The surface to be bound here is mostly greasy, but not uniformly so. Leucines, valines, prolines and a phenylalanine offer nonpolar area, charged side chains sit among them, and stretches of loop expose backbone that can hydrogen-bond. A binder therefore has to cover the nonpolar patches, satisfy the exposed backbone, and avoid placing like charges together.

The target is a Trm112 family protein from Verrucomicrobiae, and the sequence shown may be one domain of it. Every structure and every binding effect described here is a computer prediction; nothing has been measured in the laboratory.

Target sequence: MDLSLSPEILARLVCPVTKKPLHLATEEEAVAWTAPEPFEGVLVTDDASHAYPVREGFPVLVAGEALLPNPSAD

The binder is a 79-residue miniprotein built from three helices.

Starting binder sequence: PSLKESKAALKELSDMVPLASKKRLVSDDPEFIEIGNMVIAVAMKNTMLLENGMPPDSKRLMRVYRLVKSKGFLERLNQ

Backbone model:
């Protein structure tokens, strides 16, 4: 169900560290990010400087939960 | 949590959304920004669920509501 992270909601959210806008990552963008815990999606800043997981259909926009750059991705 | 409790909490959080949307942009406290984001996301998502005839996510809604109260978030919004 697409209602969990609609564009209307995403437009109102910001990175808690940089205050920059975020978007839902494409599959290609998402491979750049990793975490020790599973996640079902990536919210990435428009400049690709920070990323956060989507878990249980909800954005986890918490500085301590930020995703790490994936060293295996380009 | 009863449906009545969930709807009351949703109304309180939804009333905070316009000010939370503005104040988090001028804050340099990540916790304040994080709580503001949580309020916006949970209030809008549950409003959309109800508008589409779907049950609300009452567990998450009440968890955010309790966090807002315990952290004095409304007081911070009004500063």
């Amino acid at each position: 169900m697409d209602l969990s992270l609609s564009p209307e909601i995403l437009a109102r959210l910001v990175c808690p560290v940089t205050k920059k806008p975020l978007h839902l990552a494409t599959e290609e963008e998402a491979v750049a990010w990793t975490a020790p815990e599973p996640f079902e999606g990536v919210l990435v800043t428009d400049d690709a400087s920070h990323a956060y997981p989507v878990r249980e259909g909800f954005p986890v926009l918490v500085a301590g939960e930020a995703l790490l750059p994936n060293p295996s991705a380009d | 949590p009863s449906l009545k409790e969930s709807k009351a909490a949703l109304k309180e959080l939804s009333d905070m959304v316009p000010l939370a949307s503005k104040k988090r942009l001028v804050s340099d406290d990540p916790e304040f920004i994080e709580i503001g984001n949580m309020v916006i996301a949970v209030a809008m998502k549950n409003t959309m669920l109800l508008e589409n005839g779907m049950p609300p996510d009452s567990k998450r809604l009440m968890r955010v509501y309790r966090l807002v109260k315990s952290k004095g978030f409304l007081e911070r919004l009004n500063q």

Helix 2 of the binder, from I33 to M48, supplies most of the starting interface. Its I33 and E34 lie by the target's P16, N37 and I40 by the target's L13, and A41, V42 and K45 by the target's F58 and P59. M44 and M48 reach the target's I9. Helix 1 and the loop after it add contacts around the target's R12, V14 and K19, while R60 on helix 3 meets the target's E56 and F58.

Each step makes one or two substitutions in the baseline, meaning the best design so far. A variant that is predicted to be better becomes the next baseline; otherwise the baseline stays.

### Step 1: E34F

This substitution puts phenylalanine at position 34 of helix 2. The predicted effect is strongly negative, and the starting design remains the baseline. E34 packs against the target's P16 and V62, and its side chain hydrogen-bonds to the backbone of the target's A63. F34 keeps only V62. Phenylalanine has no polar group to replace the lost hydrogen bond, which probably contributes to the drop. Elsewhere, binder A41 loses the target's P59 and M54 loses M1, while M38 gains F58.

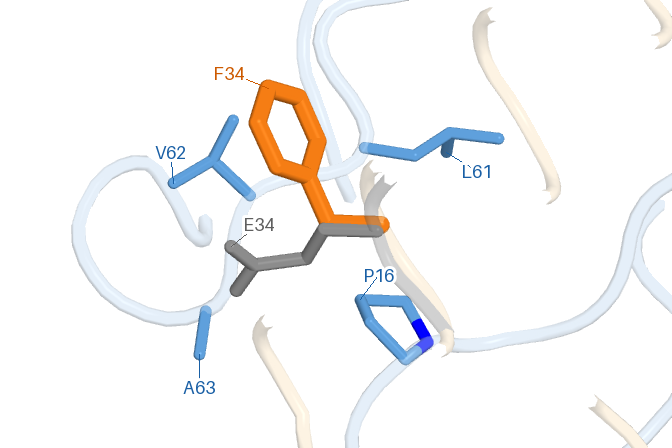
E34F, with the old side chain in gray, the new one in orange and the target's P16, L61, V62 and A63 in blue. Only one of the repeated predictions is pictured each time, with dashes for its possible hydrogen bonds; the text counts only contacts that most of the models share.

### Step 2: N37W

Tryptophan replaces asparagine at position 37, one helical turn beyond E34. The variant is far inferior by the score, so the baseline is unchanged. N37 packs on the target's L13 and L61, and its side chain hydrogen-bonds to the backbone of V14. For W37 the model settles on no reliable placement, so its new contacts cannot be read. A plausible reason for the loss is that tryptophan lacks the small amide group that serves V14 in the baseline.

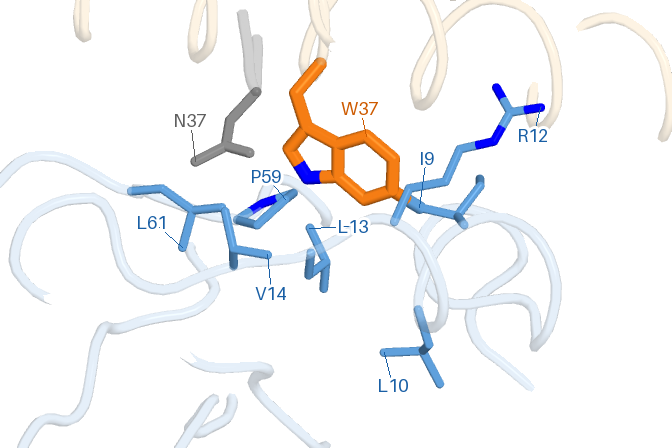
N37W beside the target's L13, V14 and L61, with I9, L10, R12 and P59 also drawn.

### Step 3: E34Y

Position 34 now receives tyrosine, an aromatic residue with a hydroxyl. This design is expected to be a much weaker binder, and the starting design is kept. Y34 touches the target's L61 and V62 but gives up P16 and the hydrogen bond to A63's backbone. The hydroxyl apparently does not stand in for the glutamate's carboxylate. Binder S21 gains a hydrogen bond to the target's R12, and M38 gains F58. Against that, K45 loses its hydrogen bond to G57's backbone, A41 loses P59 and M54 loses M1.

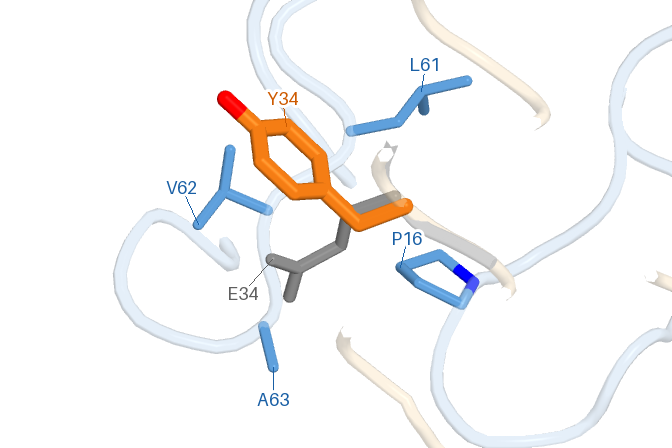
E34Y and the surrounding target residues P16, L61, V62 and A63.

### Step 4: V26W

V26 sits near the end of helix 1, and tryptophan takes its place. The predicted effect is positive, and V26W becomes the new baseline. The contacts do not say why: both valine and tryptophan only graze the target's K19, and the one listed change elsewhere is a loss, of M54's contact with the target's M1.

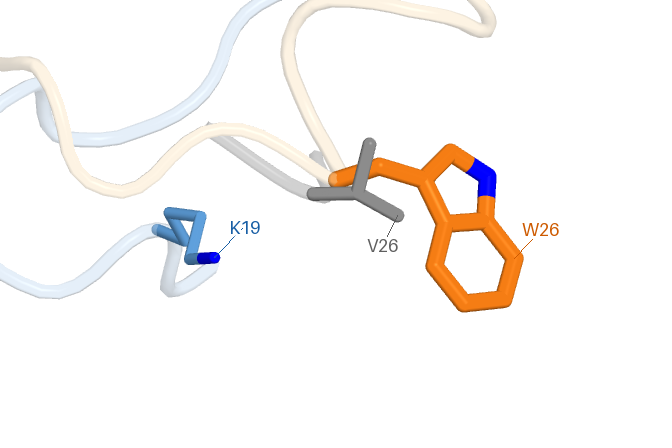
V26W near the target's K19.

### Step 5: I33R

At the start of helix 2, arginine replaces I33. By the score the result is far inferior, and the baseline with W26 stands. I33 packs on the target's P16 and K19. The model gives no dependable pose for R33, so there are no new contacts to compare. Arginine would bring a positive charge towards the positively charged K19, a likely source of trouble.

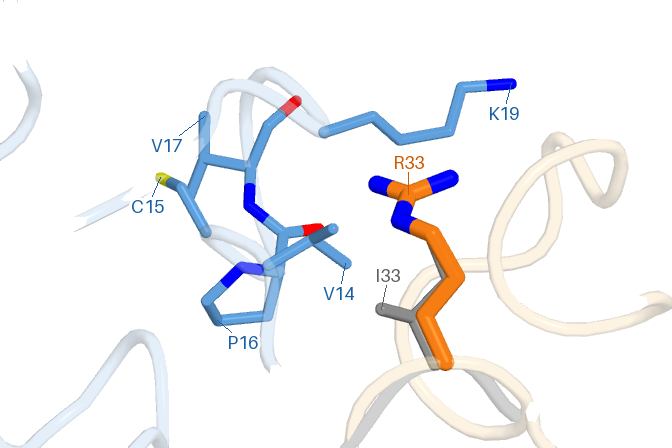
I33R laid onto the earlier design's pose, with the target's V14, C15, P16, V17 and K19.

### Step 6: S6A and P30Q

Two substitutions arrive together: alanine at binder position 6 in helix 1, and glutamine at position 30, where helix 2 begins. The pair is superior by the score and is carried forward as the baseline. Binder residue 6 has no steady contact with the target before or after. P30 merely brushes the target's P16, whereas Q30 packs on it. That added contact may help, but no variant separates the two substitutions, so neither earns the credit alone. A41 also loses a contact with the target's F58.

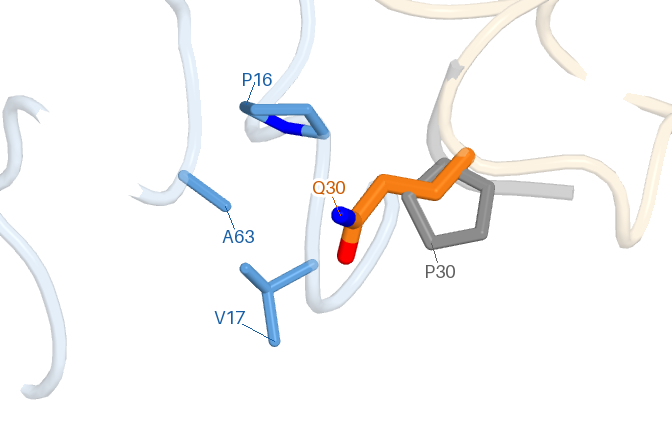
P30Q, with the target's P16, V17 and A63.

### Step 7: L25D and M44E

Here two nonpolar binder residues become acidic, L25 in helix 1 and M44 in helix 2. The predicted effect is negative, and the baseline is retained. L25 packs on the target's V14; D25 instead makes a hydrogen bond to K19 through its own backbone. M44 packs on the target's E8, I9 and R12; E44 keeps I9 and forms a salt bridge with R12. The new polar contacts seemingly do not repay the lost nonpolar packing, though the two changes cannot be told apart. S21 also loses its hydrogen bond to R12 and K45 its packing on F58, which A41 now touches.

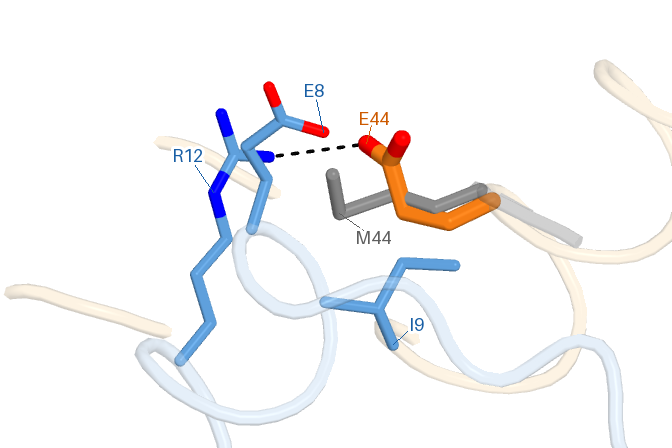
M44E facing the target's E8, I9 and R12.

### Step 8: E34D and A41G

Aspartate replaces E34 and glycine replaces A41, both on helix 2. The double variant is expected to be a far weaker binder, and it is set aside. D34 retains the hydrogen bond to A63's backbone and the packing on V62, but loses P16, as may be expected from a shorter side chain. G41 only grazes the target's L13 and F58, where A41 packs on P59. Q30 shifts as well, trading its packing on P16 for a hydrogen bond to that residue's backbone and packing on A63. D28 loses its salt bridge with K19, and N37 loses L13. The blame cannot be divided between the two substitutions.

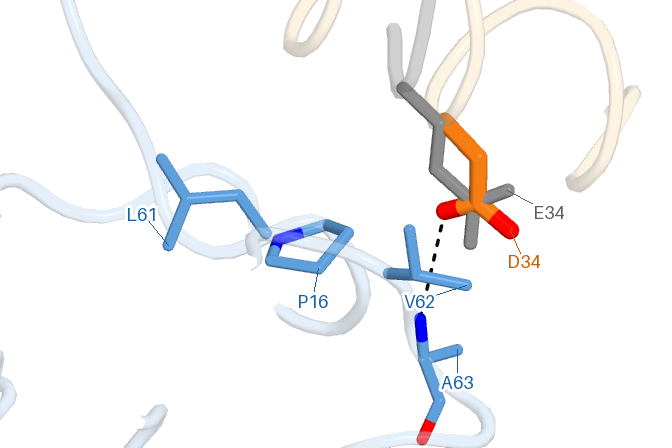
E34D, with the target's P16, L61, V62 and A63.

### Step 9: E34P

Proline is placed at position 34. The predicted effect is strongly negative, leaving the baseline as it was. P34 barely meets the target's P16 and L61, and both the packing on V62 and the hydrogen bond to A63's backbone disappear. Proline's short, nonpolar side chain probably cannot do the work of glutamate here. Q30 loses P16 too, and M48 loses the target's S6.

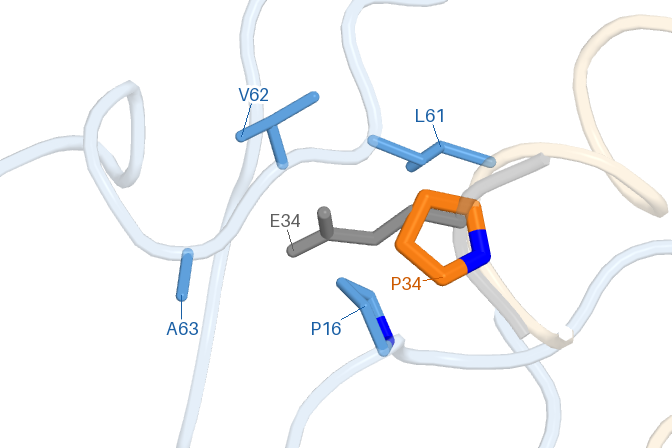
E34P among the target's P16, L61, V62 and A63.

### Step 10: R24I

In helix 1, isoleucine replaces R24. This variant is superior by the score and becomes the baseline. R24 packs on the target's V14 and hydrogen-bonds through its side chain to the backbone of R12. I24 gives up that hydrogen bond but keeps V14, and binder V17 newly packs on R12. A likely reading is that a nonpolar side chain suits the valine better than a charged one.

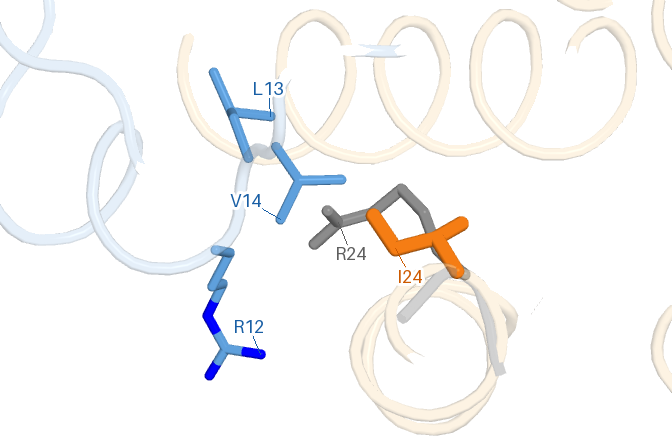
R24I beside the target's R12, L13 and V14.

### Step 11: L25A

Next to position 24, L25 is trimmed to alanine. The predicted effect is close to neutral, and the baseline is not replaced. In the current baseline L25 only skims the target's V14 and K19, and A25 does the same. With so little contact to lose, the smaller side chain presumably costs little. S21 gains packing on the target's R12.

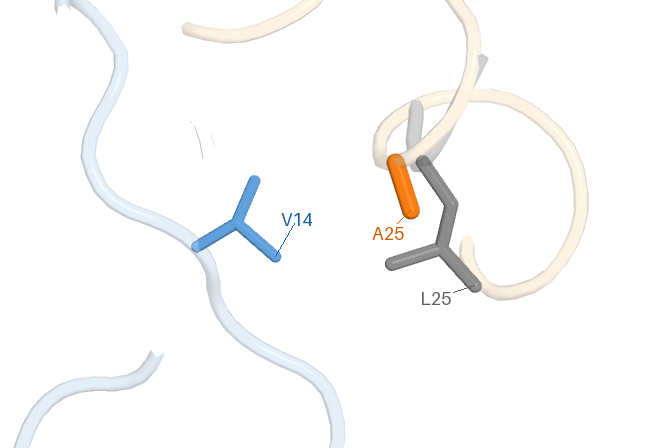
L25A near the target's V14.

### Step 12: A41V and M44L

Both substitutions fall on helix 2, and both exchange one nonpolar residue for another. The pair is far inferior by the score, and the baseline holds. A41 packs on the target's P59, and M44 on E8, I9 and R12. Neither new side chain receives a trustworthy position, so the contacts cannot explain the size of the loss or show which change causes it.

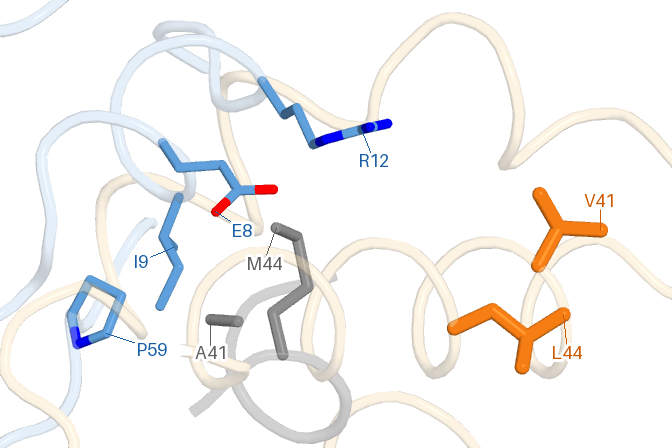
A41V and M44L laid onto the earlier design's pose, with the target's E8, I9, R12 and P59.

### Step 13: I24D

Position 24 is revisited, this time with aspartate. The design is expected to be a weaker binder, so I24 remains in the baseline. D24 loses the packing on the target's V14. In exchange it packs on K19 and hydrogen-bonds to it through its own backbone. S21 gains packing on R12, and K23's side chain gains a hydrogen bond to R12's backbone. Even so, a charged residue is probably a poor partner for nonpolar V14.

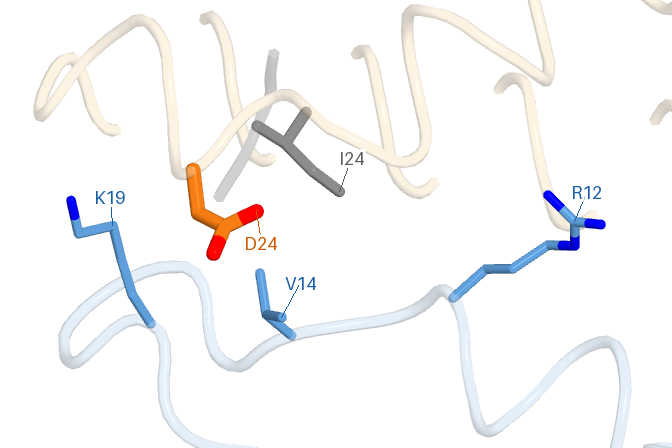
I24D, with the target's R12, V14 and K19.

### Step 14: D28N and I33V

Asparagine replaces D28 in the loop before helix 2, and valine replaces I33 on that helix. Together they score about the same as the baseline, which is kept. D28 forms a salt bridge with the target's K19; N28, without a charge, forms a hydrogen bond to it instead. V33 still packs on P16 but drops K19. Both changes are chemically mild, which fits the near-neutral result, although opposing effects could be hidden in the pair.

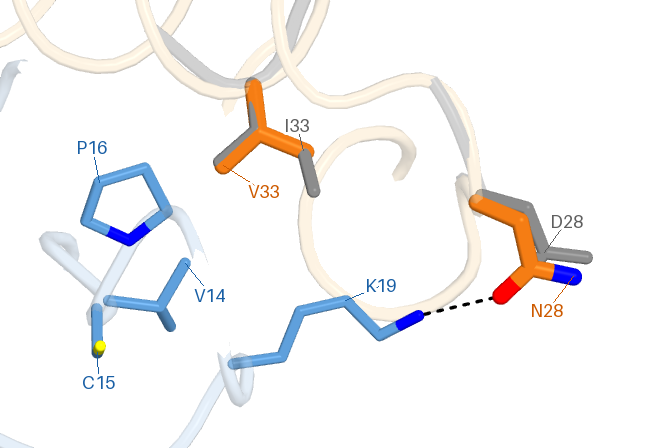
D28N and I33V around the target's V14, C15, P16 and K19.

### Step 15: N46R

N46 lies late in helix 2, and arginine takes its place. The predicted effect is negative, and the baseline stays. N46 just brushes the target's F58, while R46 finds no lasting contact. Around it, K45 loses F58 and A41 gains it. These small exchanges do not clearly account for the result.

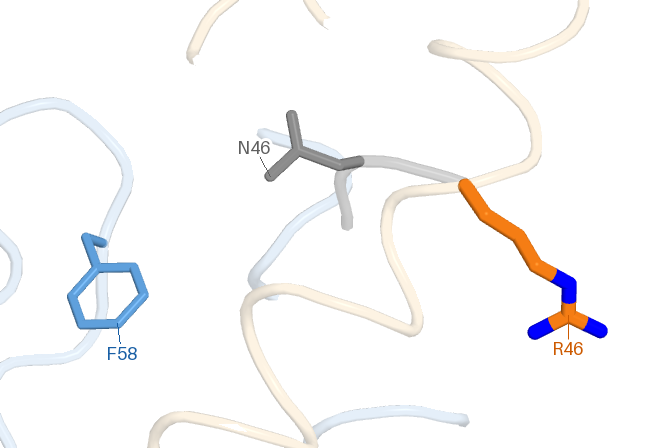
N46R near the target's F58.

### Step 16: R60K

On helix 3, lysine replaces R60, one positive residue for another. The score hardly moves, and the baseline is unchanged. R60 packs on the target's F58 and forms a salt bridge with E56; K60 keeps the packing without the salt bridge. The salt bridge therefore seems to add little in the prediction.

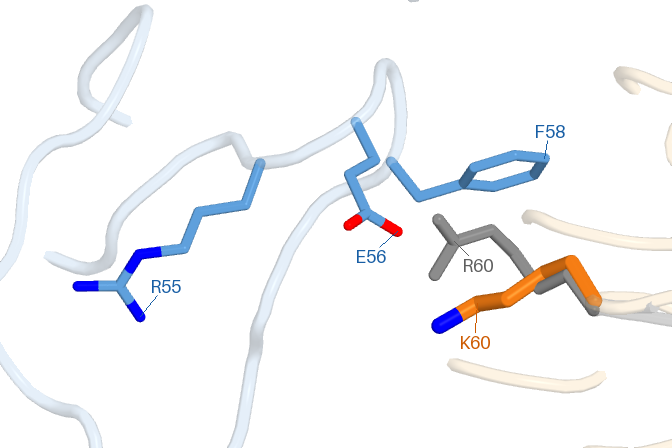
R60K, with the target's R55, E56 and F58.

### Step 17: N37L

Leucine now replaces N37. It is expected to be a far weaker binder, and asparagine is retained. N37 packs on the target's L13 and L61 and hydrogen-bonds to V14's backbone. The model finds no reliable pose for L37. Leucine's side chain cannot hydrogen-bond at all, which likely leaves V14's backbone unserved.

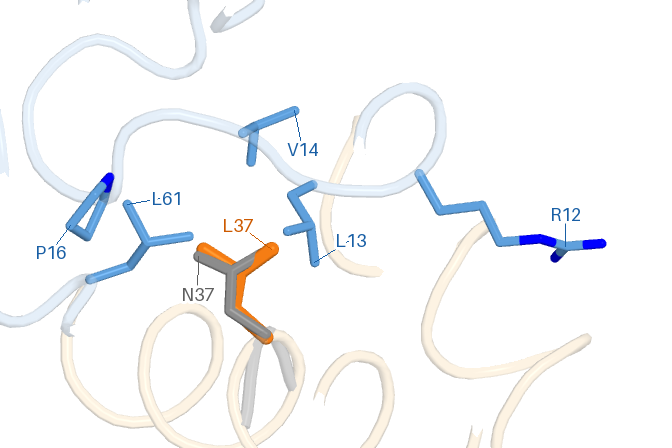
N37L laid onto the earlier design's pose, with the target's R12, L13, V14, P16 and L61.

### Step 18: I40Y and M44V

Two helix 2 residues change, I40 to tyrosine and M44 to valine. The predicted effect is strongly negative, and the baseline survives. I40 packs on the target's R12 and L13, and M44 on E8, I9 and R12. Neither replacement is placed with confidence, so the contacts reveal neither the cause nor the share owed to each.

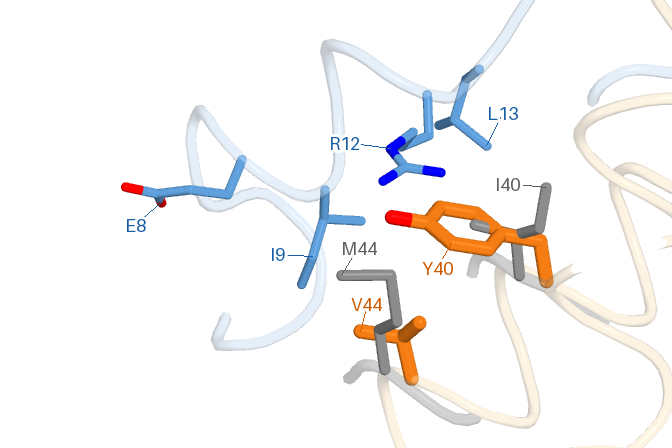
I40Y and M44V beside the target's E8, I9, R12 and L13.

### The final design

The best design is the baseline from step 10. It carries S6A, R24I, V26W and P30Q, and is predicted to be a far stronger binder than the start.

Final binder sequence: PSLKEAKAALKELSDMVPLASKKILWSDDQEFIEIGNMVIAVAMKNTMLLENGMPPDSKRLMRVYRLVKSKGFLERLNQ

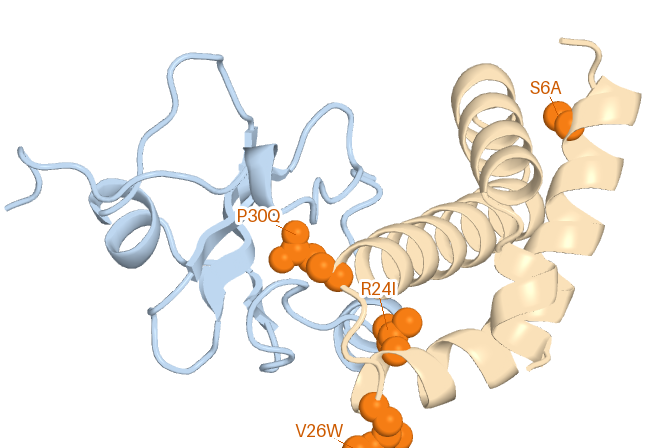
The whole final complex, with the target in pale blue, the binder in pale orange and the four substituted side chains as orange spheres.

### What this target wants from a binder

The predictions favor a helix like the binder's helix 2, laid along the target's nonpolar patches, with two polar residues kept in place. Position 34 calls for glutamate, which packs on P16 and V62 while hydrogen-bonding to A63's backbone. Phenylalanine, tyrosine and proline all score far worse there; aspartate does too, but only alongside A41G. Position 37 calls for asparagine, which serves V14's backbone between L13 and L61, and neither tryptophan nor leucine is tolerated.

Position 33 favors a nonpolar side chain against P16: arginine is strongly disfavored near K19, while valine appears acceptable alongside D28N. Position 24 also favors a nonpolar residue, with isoleucine ahead of both arginine and aspartate over V14. At positions 40, 41 and 44, the existing isoleucine, alanine and methionine are the safest choice, though these were only changed in pairs and their separate contributions remain unknown.

Some places are more forgiving. L25 can shrink to alanine, and R60 can become lysine if it still covers F58. Tryptophan at 26 is favored for reasons the contacts do not show, and glutamine at 30 is favored only in company with S6A. Above all, the predictions advise against trading a buried polar contact for bulk, or nonpolar packing for charge.